Side-chain swaps in a minibinder against a Bacteroidota transcriptional regulator

The surface covered by the binder was a stretch of helices and adjoining loops on a transcriptional regulator from Bacteroidota, possibly one domain of the full protein. The structures were computed, and each verdict on binding was a prediction drawn from a modelled interface, never a measurement.

Target sequence: MEKDTTIAEEVLCKSRILAIKDTSDILCGKWKIFILGTLLVTGKMRFMELLHTIDGIGKKMLSKELHDLELNGLIHRTEIKTKPITVEYQLSKQGKTLSKLIEEMITWGSQYRKDLLNLHEKKMNTEI

Starting binder, 76 residues: SPSRAELLEDFIALMRRAKENKIDPETAFEEALEHIDSPQVYLFYSFFFLIYRRNSKSGKADEVMERLLKKIKENE

Computed backbone of the complex, before any changes:
Amino acid sequence: MEKDTTIAEEVLCKSRILAIKDTSDILCGKWKIFILGTLLVTGKMRFMELLHTIDGIGKKMLSKELHDLELNGLIHRTEIKTKPITVEYQLSKQGKTLSKLIEEMITWGSQYRKDLLNLHEKKMNTEI
Amino acid sequence: SPSRAELLEDFIALMRRAKENKIDPETAFEEALEHIDSPQVYLFYSFFFLIYRRNSKSGKADEVMERLLKKIKENE
């Protein structure tokens, strides 16, 4: 009983560490959150539409980021049989579940920014 | 509940009014957020502004937002 409880605690701890690492690996980088957020607010988008929306990203980098997001099951890539063939991207069901996480990130960042501005105001008043 | 297109139209109008009144876009955006109760509207406005801001440095912000509006309407 006591050994079983200790083993379960070790497995749970390793599971939480792996979950944090997996989340970081999936979402890390300059572009992934921006790509996901763009698809969240627009719906389906073609490659060139994404390229033109996301200022500063290159074709190779966008292709790589979309491939990574697809492999991780966060977006769907769909070929549409037009002439020429059109490829569209959209959030998967799993990708849409990120909306709540992103909401919390924005809420935290907004409060952090307000706290930073208040800190700057206090430093200026102290110097006067 | 407003559609994606309506939200983007409202956002575009907000940025245009800020420009006409010579209000910094970030100030206008932050003031609008303070009056938003819906987490979904908050999220949409946040990404619209992120897209707008990143394309402002290259001078393409208005063009990009109009293309997004067209695409959203096509998707709906």
């Amino acid at each position: 009983m006591e050994k079983d409880t200790t083993i379960a605690e070790e497995v749970l701890c390793k599971s939480r560490i792996l979950a944090i690492k997996d989340t970081s690996d999936i979402l890390c980088g300059k572009w992934k959150i921006f790509i996901l957020g763009t698809l969240l607010v627009t719906g389906k988008m073609r490659f060139m539409e994404l390229l033109h929306t996301i200022d500063g990203i290159g074709k190779k980098m966008l292709s790589k980021e979309l491939h990574d997001l697809e492999l991780n099951g966060l977006i769907h890539r769909t070929e549409i049989k037009t002439k020429p063939i059109t490829v569209e991207y959209q959030l998967s069901k799993q990708g849409k579940t990120l909306s709540k996480l992103i909401e919390e990130m924005i809420t935290w960042g907004s409060q952090y920014r307000k706290d930073l501005l208040n800190l700057h105001e206090k430093k200026m008043n102290t110097e006067i | 509940s407003p559609s994606r297109a309506e939200l983007l139209e409202d956002f575009i109008a907000l940025m245009r009014r800020a420009k006409e009144n010579k209000i910094d876009p970030e100030t206008a955006f932050e003031e609008a957020l303070e009056h938003i109760d819906s987490p979904q509207v908050y999220l949409f406005y946040s990404f619209f502004f992120l897209i707008y801001r990143r394309n402002s440095k290259s001078g393409k912000a208005d063009e990009v937002m109009e293309r997004l509006l067209k695409k959203i309407k096509e998707n709906e």

The binder's third helix lay across the target's hydrophobic F34, L40, V41, I102 and I106. Its fourth helix ran past target T42, M45, E49 and T53. A script chose the swaps, and each candidate was built from and compared with the best design so far, the incumbent.

According to the structural model, I to S at position 51 with L to M at position 68 greatly decreased binding. Binder I51 had rested on target F34 and T53, whereas serine only grazed T53. Methionine kept position 68 against target T53 but exchanged M45 for T42. Shrinking a hydrophobic side chain to a small polar one was the likelier cost.

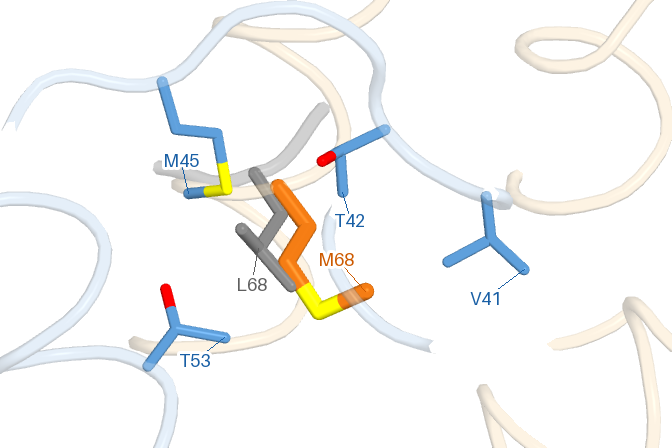
L to M at position 68 near target T42, M45 and T53, with the old side chain gray, the new one orange and target residues blue. Here and below, any dashes link polar atoms that lie close in one sampled model; some don't hold up in repeat predictions, and the text doesn't count them.

The candidate with Q to E at position 40 and L to W at position 68 was a far weaker predicted binder than the incumbent. Glutamate placed a negative charge near target E103, where glutamine had made no steady contact. Tryptophan added target T42 to leucine's contacts, but the binder shifted and its E26 lost a salt bridge to target R113. Repulsion or bulk could have been responsible.

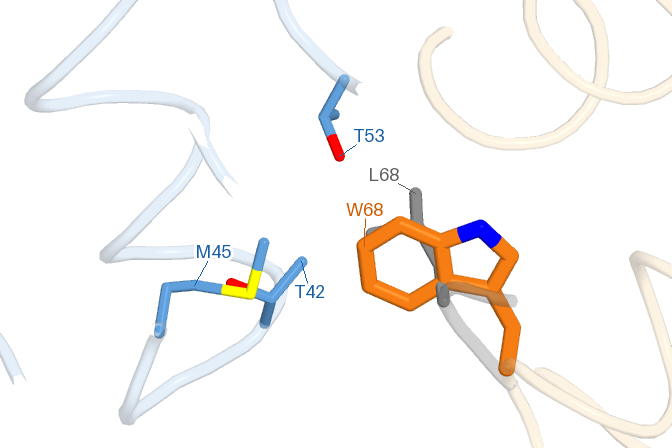
L to W at position 68, beside target T42, M45 and T53.

When L to I at position 43 and R to K at position 67 were introduced, the predicted verdict was essentially no change. Isoleucine met target S99 in place of L40, I102 and E103, while lysine gave up arginine's faint touch on target H52. Binder F47 and R54 gained packing on target F34 and W31, respectively, perhaps compensating. The incumbent stayed.

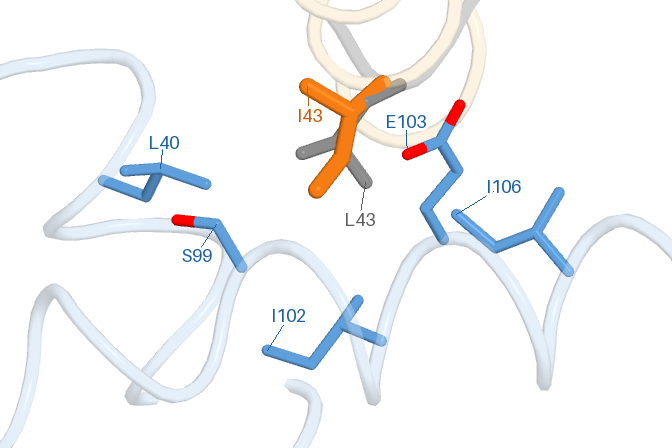
L to I at position 43, among target L40, S99, I102 and E103.

Four swaps together, E to F at position 26, Q to N at position 40, S to E at position 58 and I to L at position 72, seemed to hurt predicted binding badly. Binder E26 had paired with target R113, S58 had brushed target D55, and I72 had leaned on target T42. The candidate could not be placed reliably on the target, so its contacts offered no explanation.

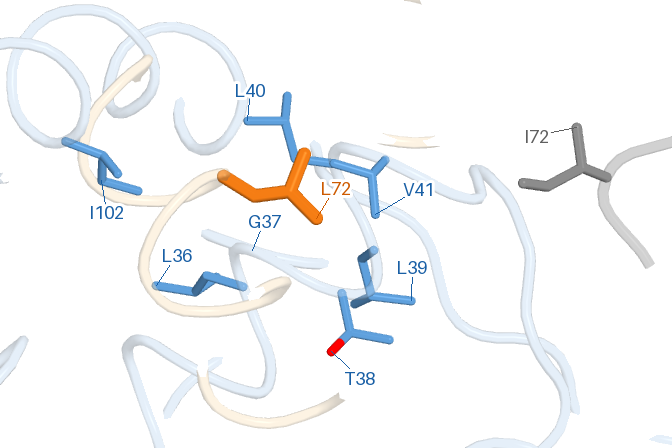
I to L at position 72, laid onto the earlier design's pose near target T38, L40 and V41.

Next came S to A at position 56 with K to R at position 60, and predicted binding was stronger than the incumbent's. Position 56 had no steady target contact either way. Binder K60 had none either, but arginine formed a salt bridge with target D55 and a hydrogen bond to the backbone of H52. Its broad guanidinium group can serve several partners at once, which plausibly explained the gain. Both swaps were carried forward.

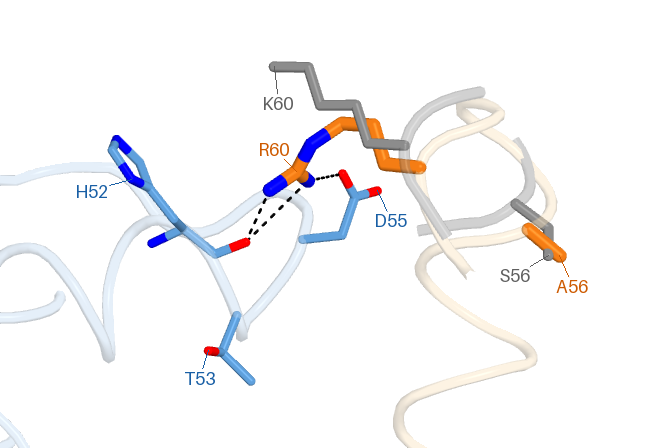
K to R at position 60 and S to A at position 56, with target H52, T53 and D55.

In the model, Y to Q at position 42, F to Y at position 47, L to M at position 50 and N to Q at position 75 sharply decreased binding. Glutamine at 42 lost tyrosine's packing on target E103 and I106. Tyrosine at 47 hydrogen-bonded to the backbone of target I33 but lost F34 and T38. The other swaps preserved their contacts, so suspicion fell on the lost packing and on a hydroxyl in hydrophobic surroundings.

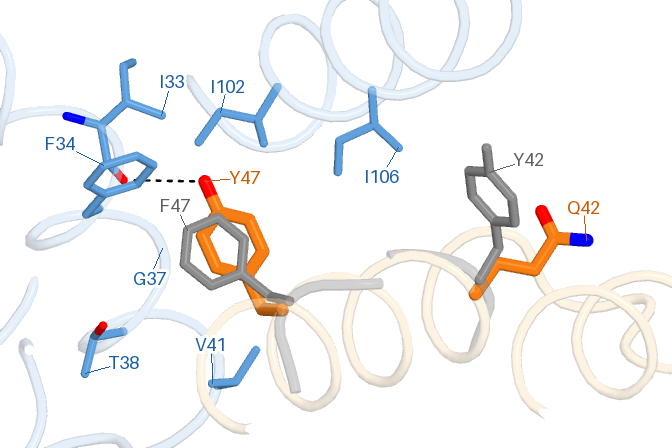
F to Y at position 47 and Y to Q at position 42, with target I33, F34, V41 and I106.

The candidate carrying F to Y at position 47 and R to P at position 54 was a much weaker binder in the prediction. Tyrosine again lost target F34 and T38. Proline touched target D55 but gave up arginine's hydrogen bond to that backbone and its packing on F34. Proline also tends to disrupt helices, so either swap could have done the damage.

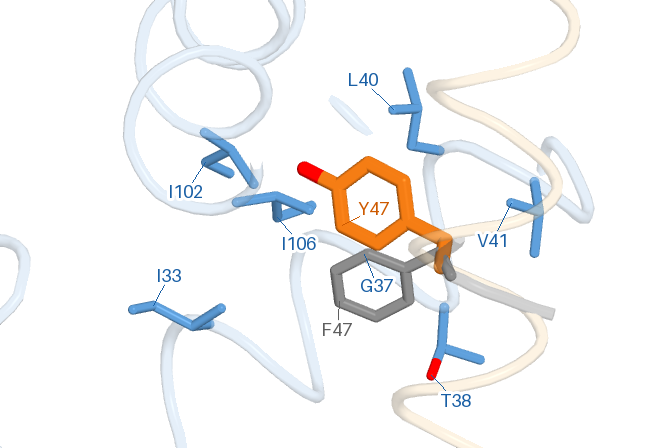
F to Y at position 47, among target G37, L40, V41 and I102.

With R to K at position 4 and R to M at position 53, the computed verdict was impairment. Lysine kept the hydrogen bond to the backbone of target L40 but lost arginine's packing on V41 and T42. Methionine removed a positive charge near target R113, yet binder E26 lost its salt bridge to that residue. These losses may have outweighed the relief from repulsion.

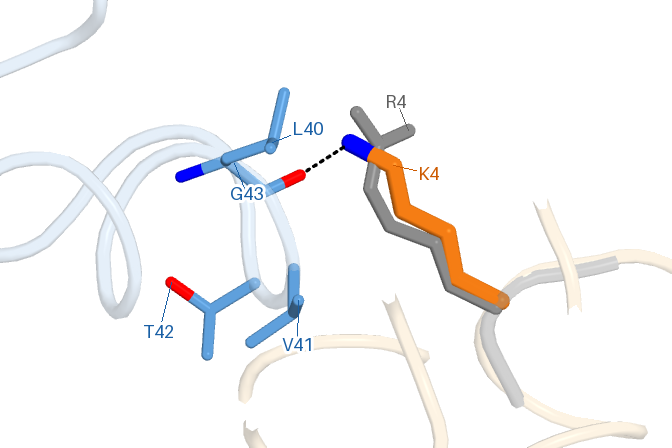
R to K at position 4, beside target L40, V41 and T42.

Swapping F to I at position 47 and R to N at position 54 seemed to help predicted binding. Isoleucine kept only target G37 and V41 from phenylalanine's wider footprint, while binder I51 gained target T38. Asparagine preserved the contact with target F34 and the hydrogen bond to the D55 backbone, and also packed on D55. Smaller side chains may have let the helix seat better, though neither was tested alone. This candidate became the incumbent.

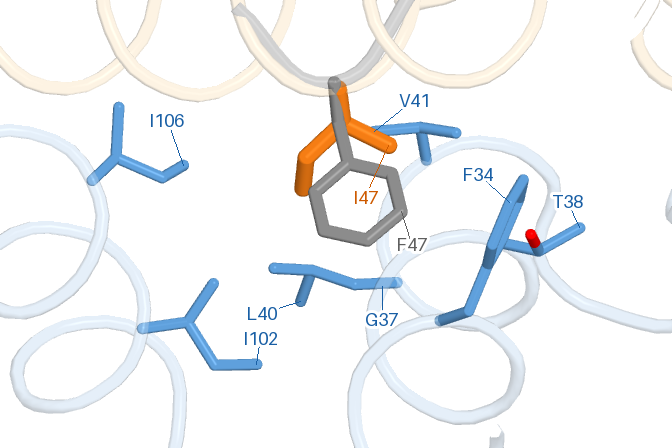
F to I at position 47, among target F34, G37, T38 and V41.

For L to M at position 50 with R to F at position 67, predicted binding was on par with the incumbent's. Methionine lay on target F34 as leucine had. Phenylalanine packed on target E49 and H52, where arginine had hardly reached, and binder R60 and E63 gained hydrogen bonds to H52. Losses elsewhere, including binder Y42's hold on target E103 and T107, may have cancelled this. Neither swap was kept.

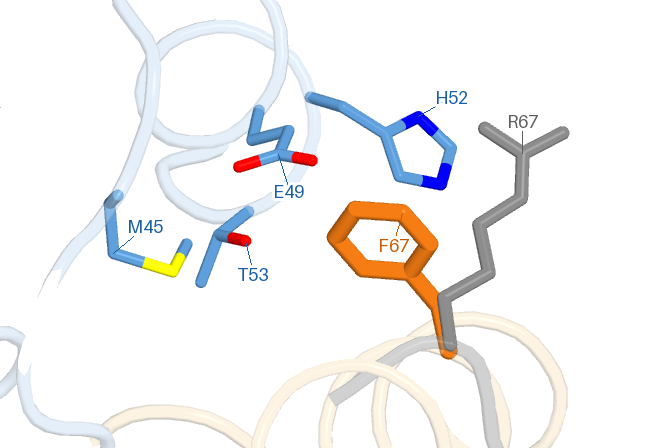
R to F at position 67, beside target E49 and H52.

According to the model, E to M at position 26, E to D at position 30, L to E at position 43 and F to L at position 44 greatly decreased binding. Aspartate still paired with target K114 and leucine still met V41, but methionine traded the salt bridge with target R113 for packing on S110. Glutamate at 43 lost target L40 and I102 and sat against the acidic E103, making it the chief suspect.

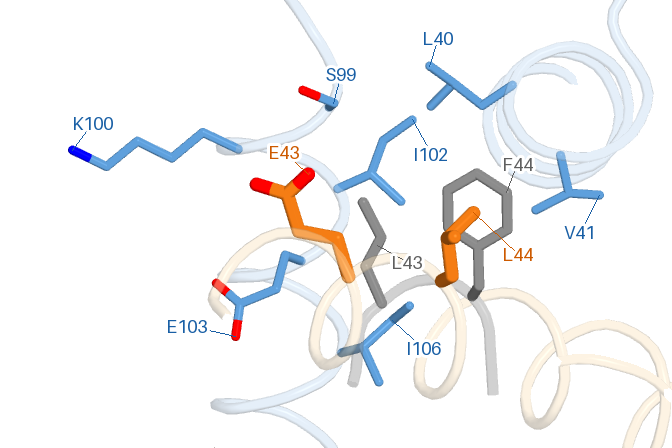
L to E at position 43 and F to L at position 44, with target L40, V41, I102 and E103.

The candidate with F to Y at position 44 and F to R at position 48 was a far weaker predicted binder. Both phenylalanines had packed on target V41. Their replacements still did, and added hydrogen bonds to the target backbone, tyrosine at L40 and arginine at V41. Those bonds may not have repaid the cost of stripping water from polar groups, especially a charged one, beside a valine.

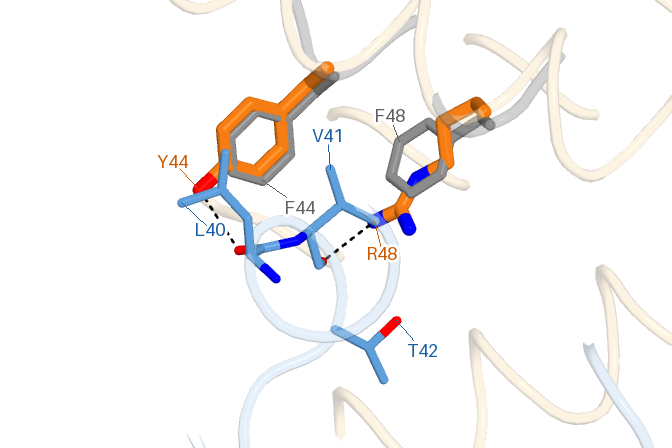
F to Y at position 44 and F to R at position 48, with target L40, V41 and T42.

When Y to R at position 42, S to R at position 46, L to M at position 50 and R to F at position 67 were introduced, the predicted verdict was improvement. Binder S46 had touched target I106, whereas arginine there formed a salt bridge with E103 and a hydrogen bond to T107. It took over the partners of binder Y42, whose replacement only grazed E103. Binder M50 spanned target F34 and I106, and F67 again covered target E49 and H52. Those two swaps had been neutral as a pair, which pointed to the arginines, probably suited to the nearby acidic residue. All four were carried forward.

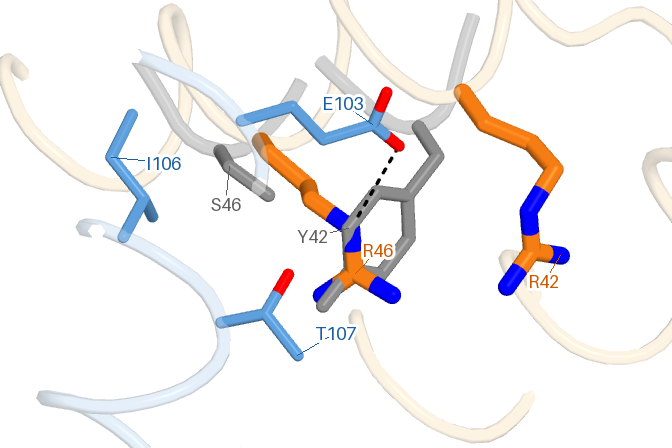
S to R at position 46 and Y to R at position 42, with target E103, I106 and T107.

Swapping F to Y at position 44 and R to E at position 53 seemed to do little to predicted binding, and the incumbent stayed. Tyrosine kept the packing on target V41. Glutamate removed a like charge from beside target R113 but formed no salt bridge, and binder R4 lost its hydrogen bonds to the target backbone. Tolerance of tyrosine here suggested that arginine at 48 had been the larger problem earlier.

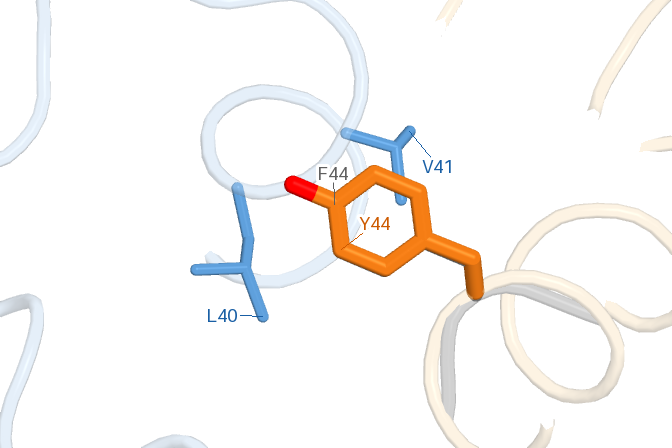
F to Y at position 44, beside target L40 and V41.

For R to Y at position 42, E to Q at position 63, F to I at position 67 and I to L at position 72, predicted binding was far weaker than the incumbent's. Tyrosine packed on target E103 again, while binder R46 lost its bonds to target E103 and T107, perhaps through crowding. Glutamine and isoleucine both lost target H52, and isoleucine lost E49 too. Leucine still met target T42. With two patches disturbed, no single swap could be blamed.

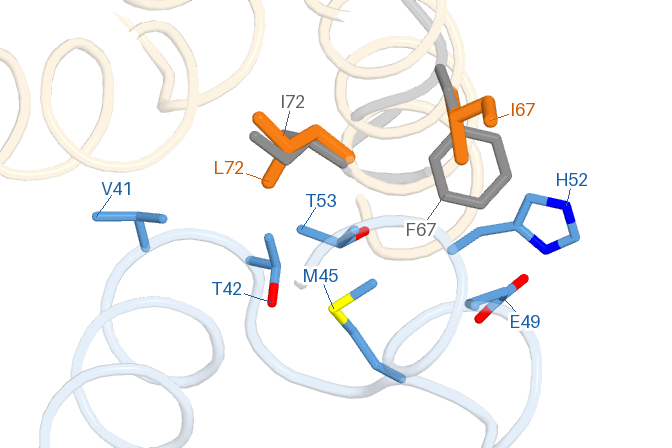
F to I at position 67 and I to L at position 72, with target T42, E49 and H52.

In the model, R to Q at position 46 with I to E at position 72 decreased binding. Neutral glutamine packed on target I106 but lost the salt bridge to E103 and the hydrogen bond to T107. Glutamate only skimmed target V41 and T42, where isoleucine had packed on T42. Either loss could have mattered.

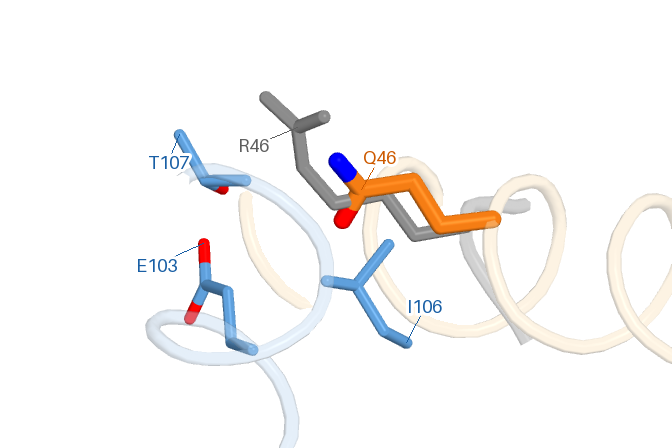
R to Q at position 46, beside target E103, I106 and T107.

The candidate with E to G at position 30 and R to K at position 60 was about the same as the incumbent in predicted binding, and was not kept. Glycine gave up the salt bridge to target K114. Lysine lost the hydrogen bonds to target H52 but held the salt bridge to D55, which also gained a hydrogen bond from binder S58. Reaching D55 thus appeared to matter more than which basic residue did so.

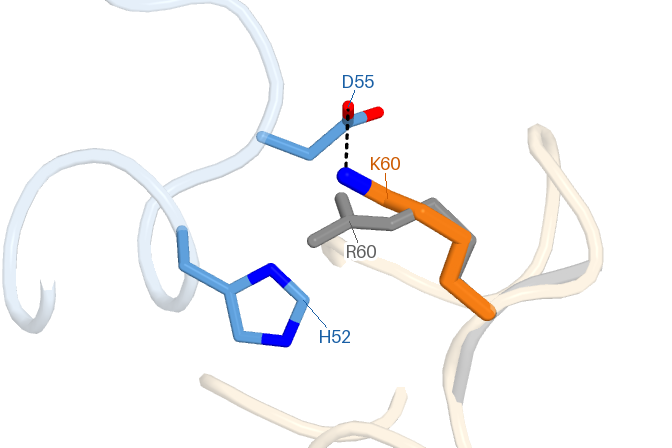
R to K at position 60, beside target H52 and D55.

With M to I at position 50 and N to W at position 75, the computed verdict was impairment. Isoleucine kept methionine's contacts with target F34 and I106, although binder R46 lost target T107. Asparagine had hydrogen-bonded to the backbone of target T42 and K44. Tryptophan kept the K44 bond and reached target E88 but lost T42, suggesting that an amide suited this loop better.

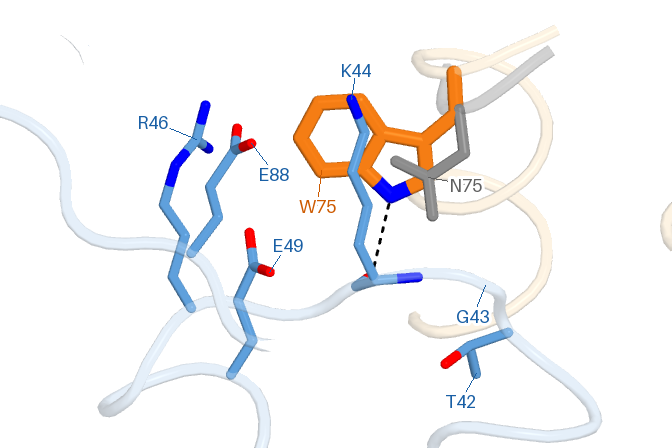
N to W at position 75, among target T42, K44 and E88.

The best design overall carried R42, R46, I47, M50, N54, A56, R60 and F67 as its changes from the start. Its predicted binding was far better than the starting binder's, and its interface was modelled with confidence.

Final binder: SPSRAELLEDFIALMRRAKENKIDPETAFEEALEHIDSPQVRLFYRIFFMIYRNNAKSGRADEVMEFLLKKIKENE

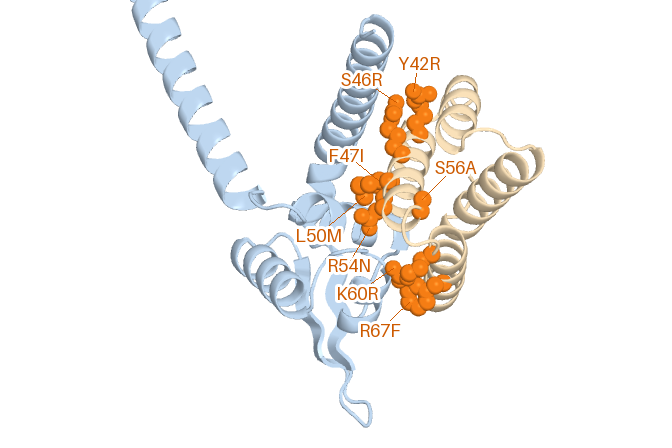
The whole final complex, with the target pale blue, the binder pale orange and side chains that differ from the start as orange spheres.

Because swaps always came in groups, the lessons for single positions remained inferences. The predictions favored a hydrophobic core on the binder's third helix, with L43, F44, I47, F48, M50 and I51 covering target F34, G37, L40, V41, I102 and I106. Around it they favored arginine at binder position 46 for target E103 and T107, and a basic residue at 60 within reach of target D55. Binder R4, N54 and N75 supplied hydrogen bonds to the target backbone, while L68 and I72 gave medium-sized hydrophobic cover to target T53 and T42. Binder F67 fitted target E49 and H52, though it brought no clear gain with M50 alone.

The predictions disfavored candidates with acidic residues near target E103, a charge at binder position 48 or 72, tyrosine at 47, serine at 51, proline at 54, or tryptophan at 68 or 75. They also gave little reward for extra contacts when a side chain's size or polarity seemed ill matched to its surroundings.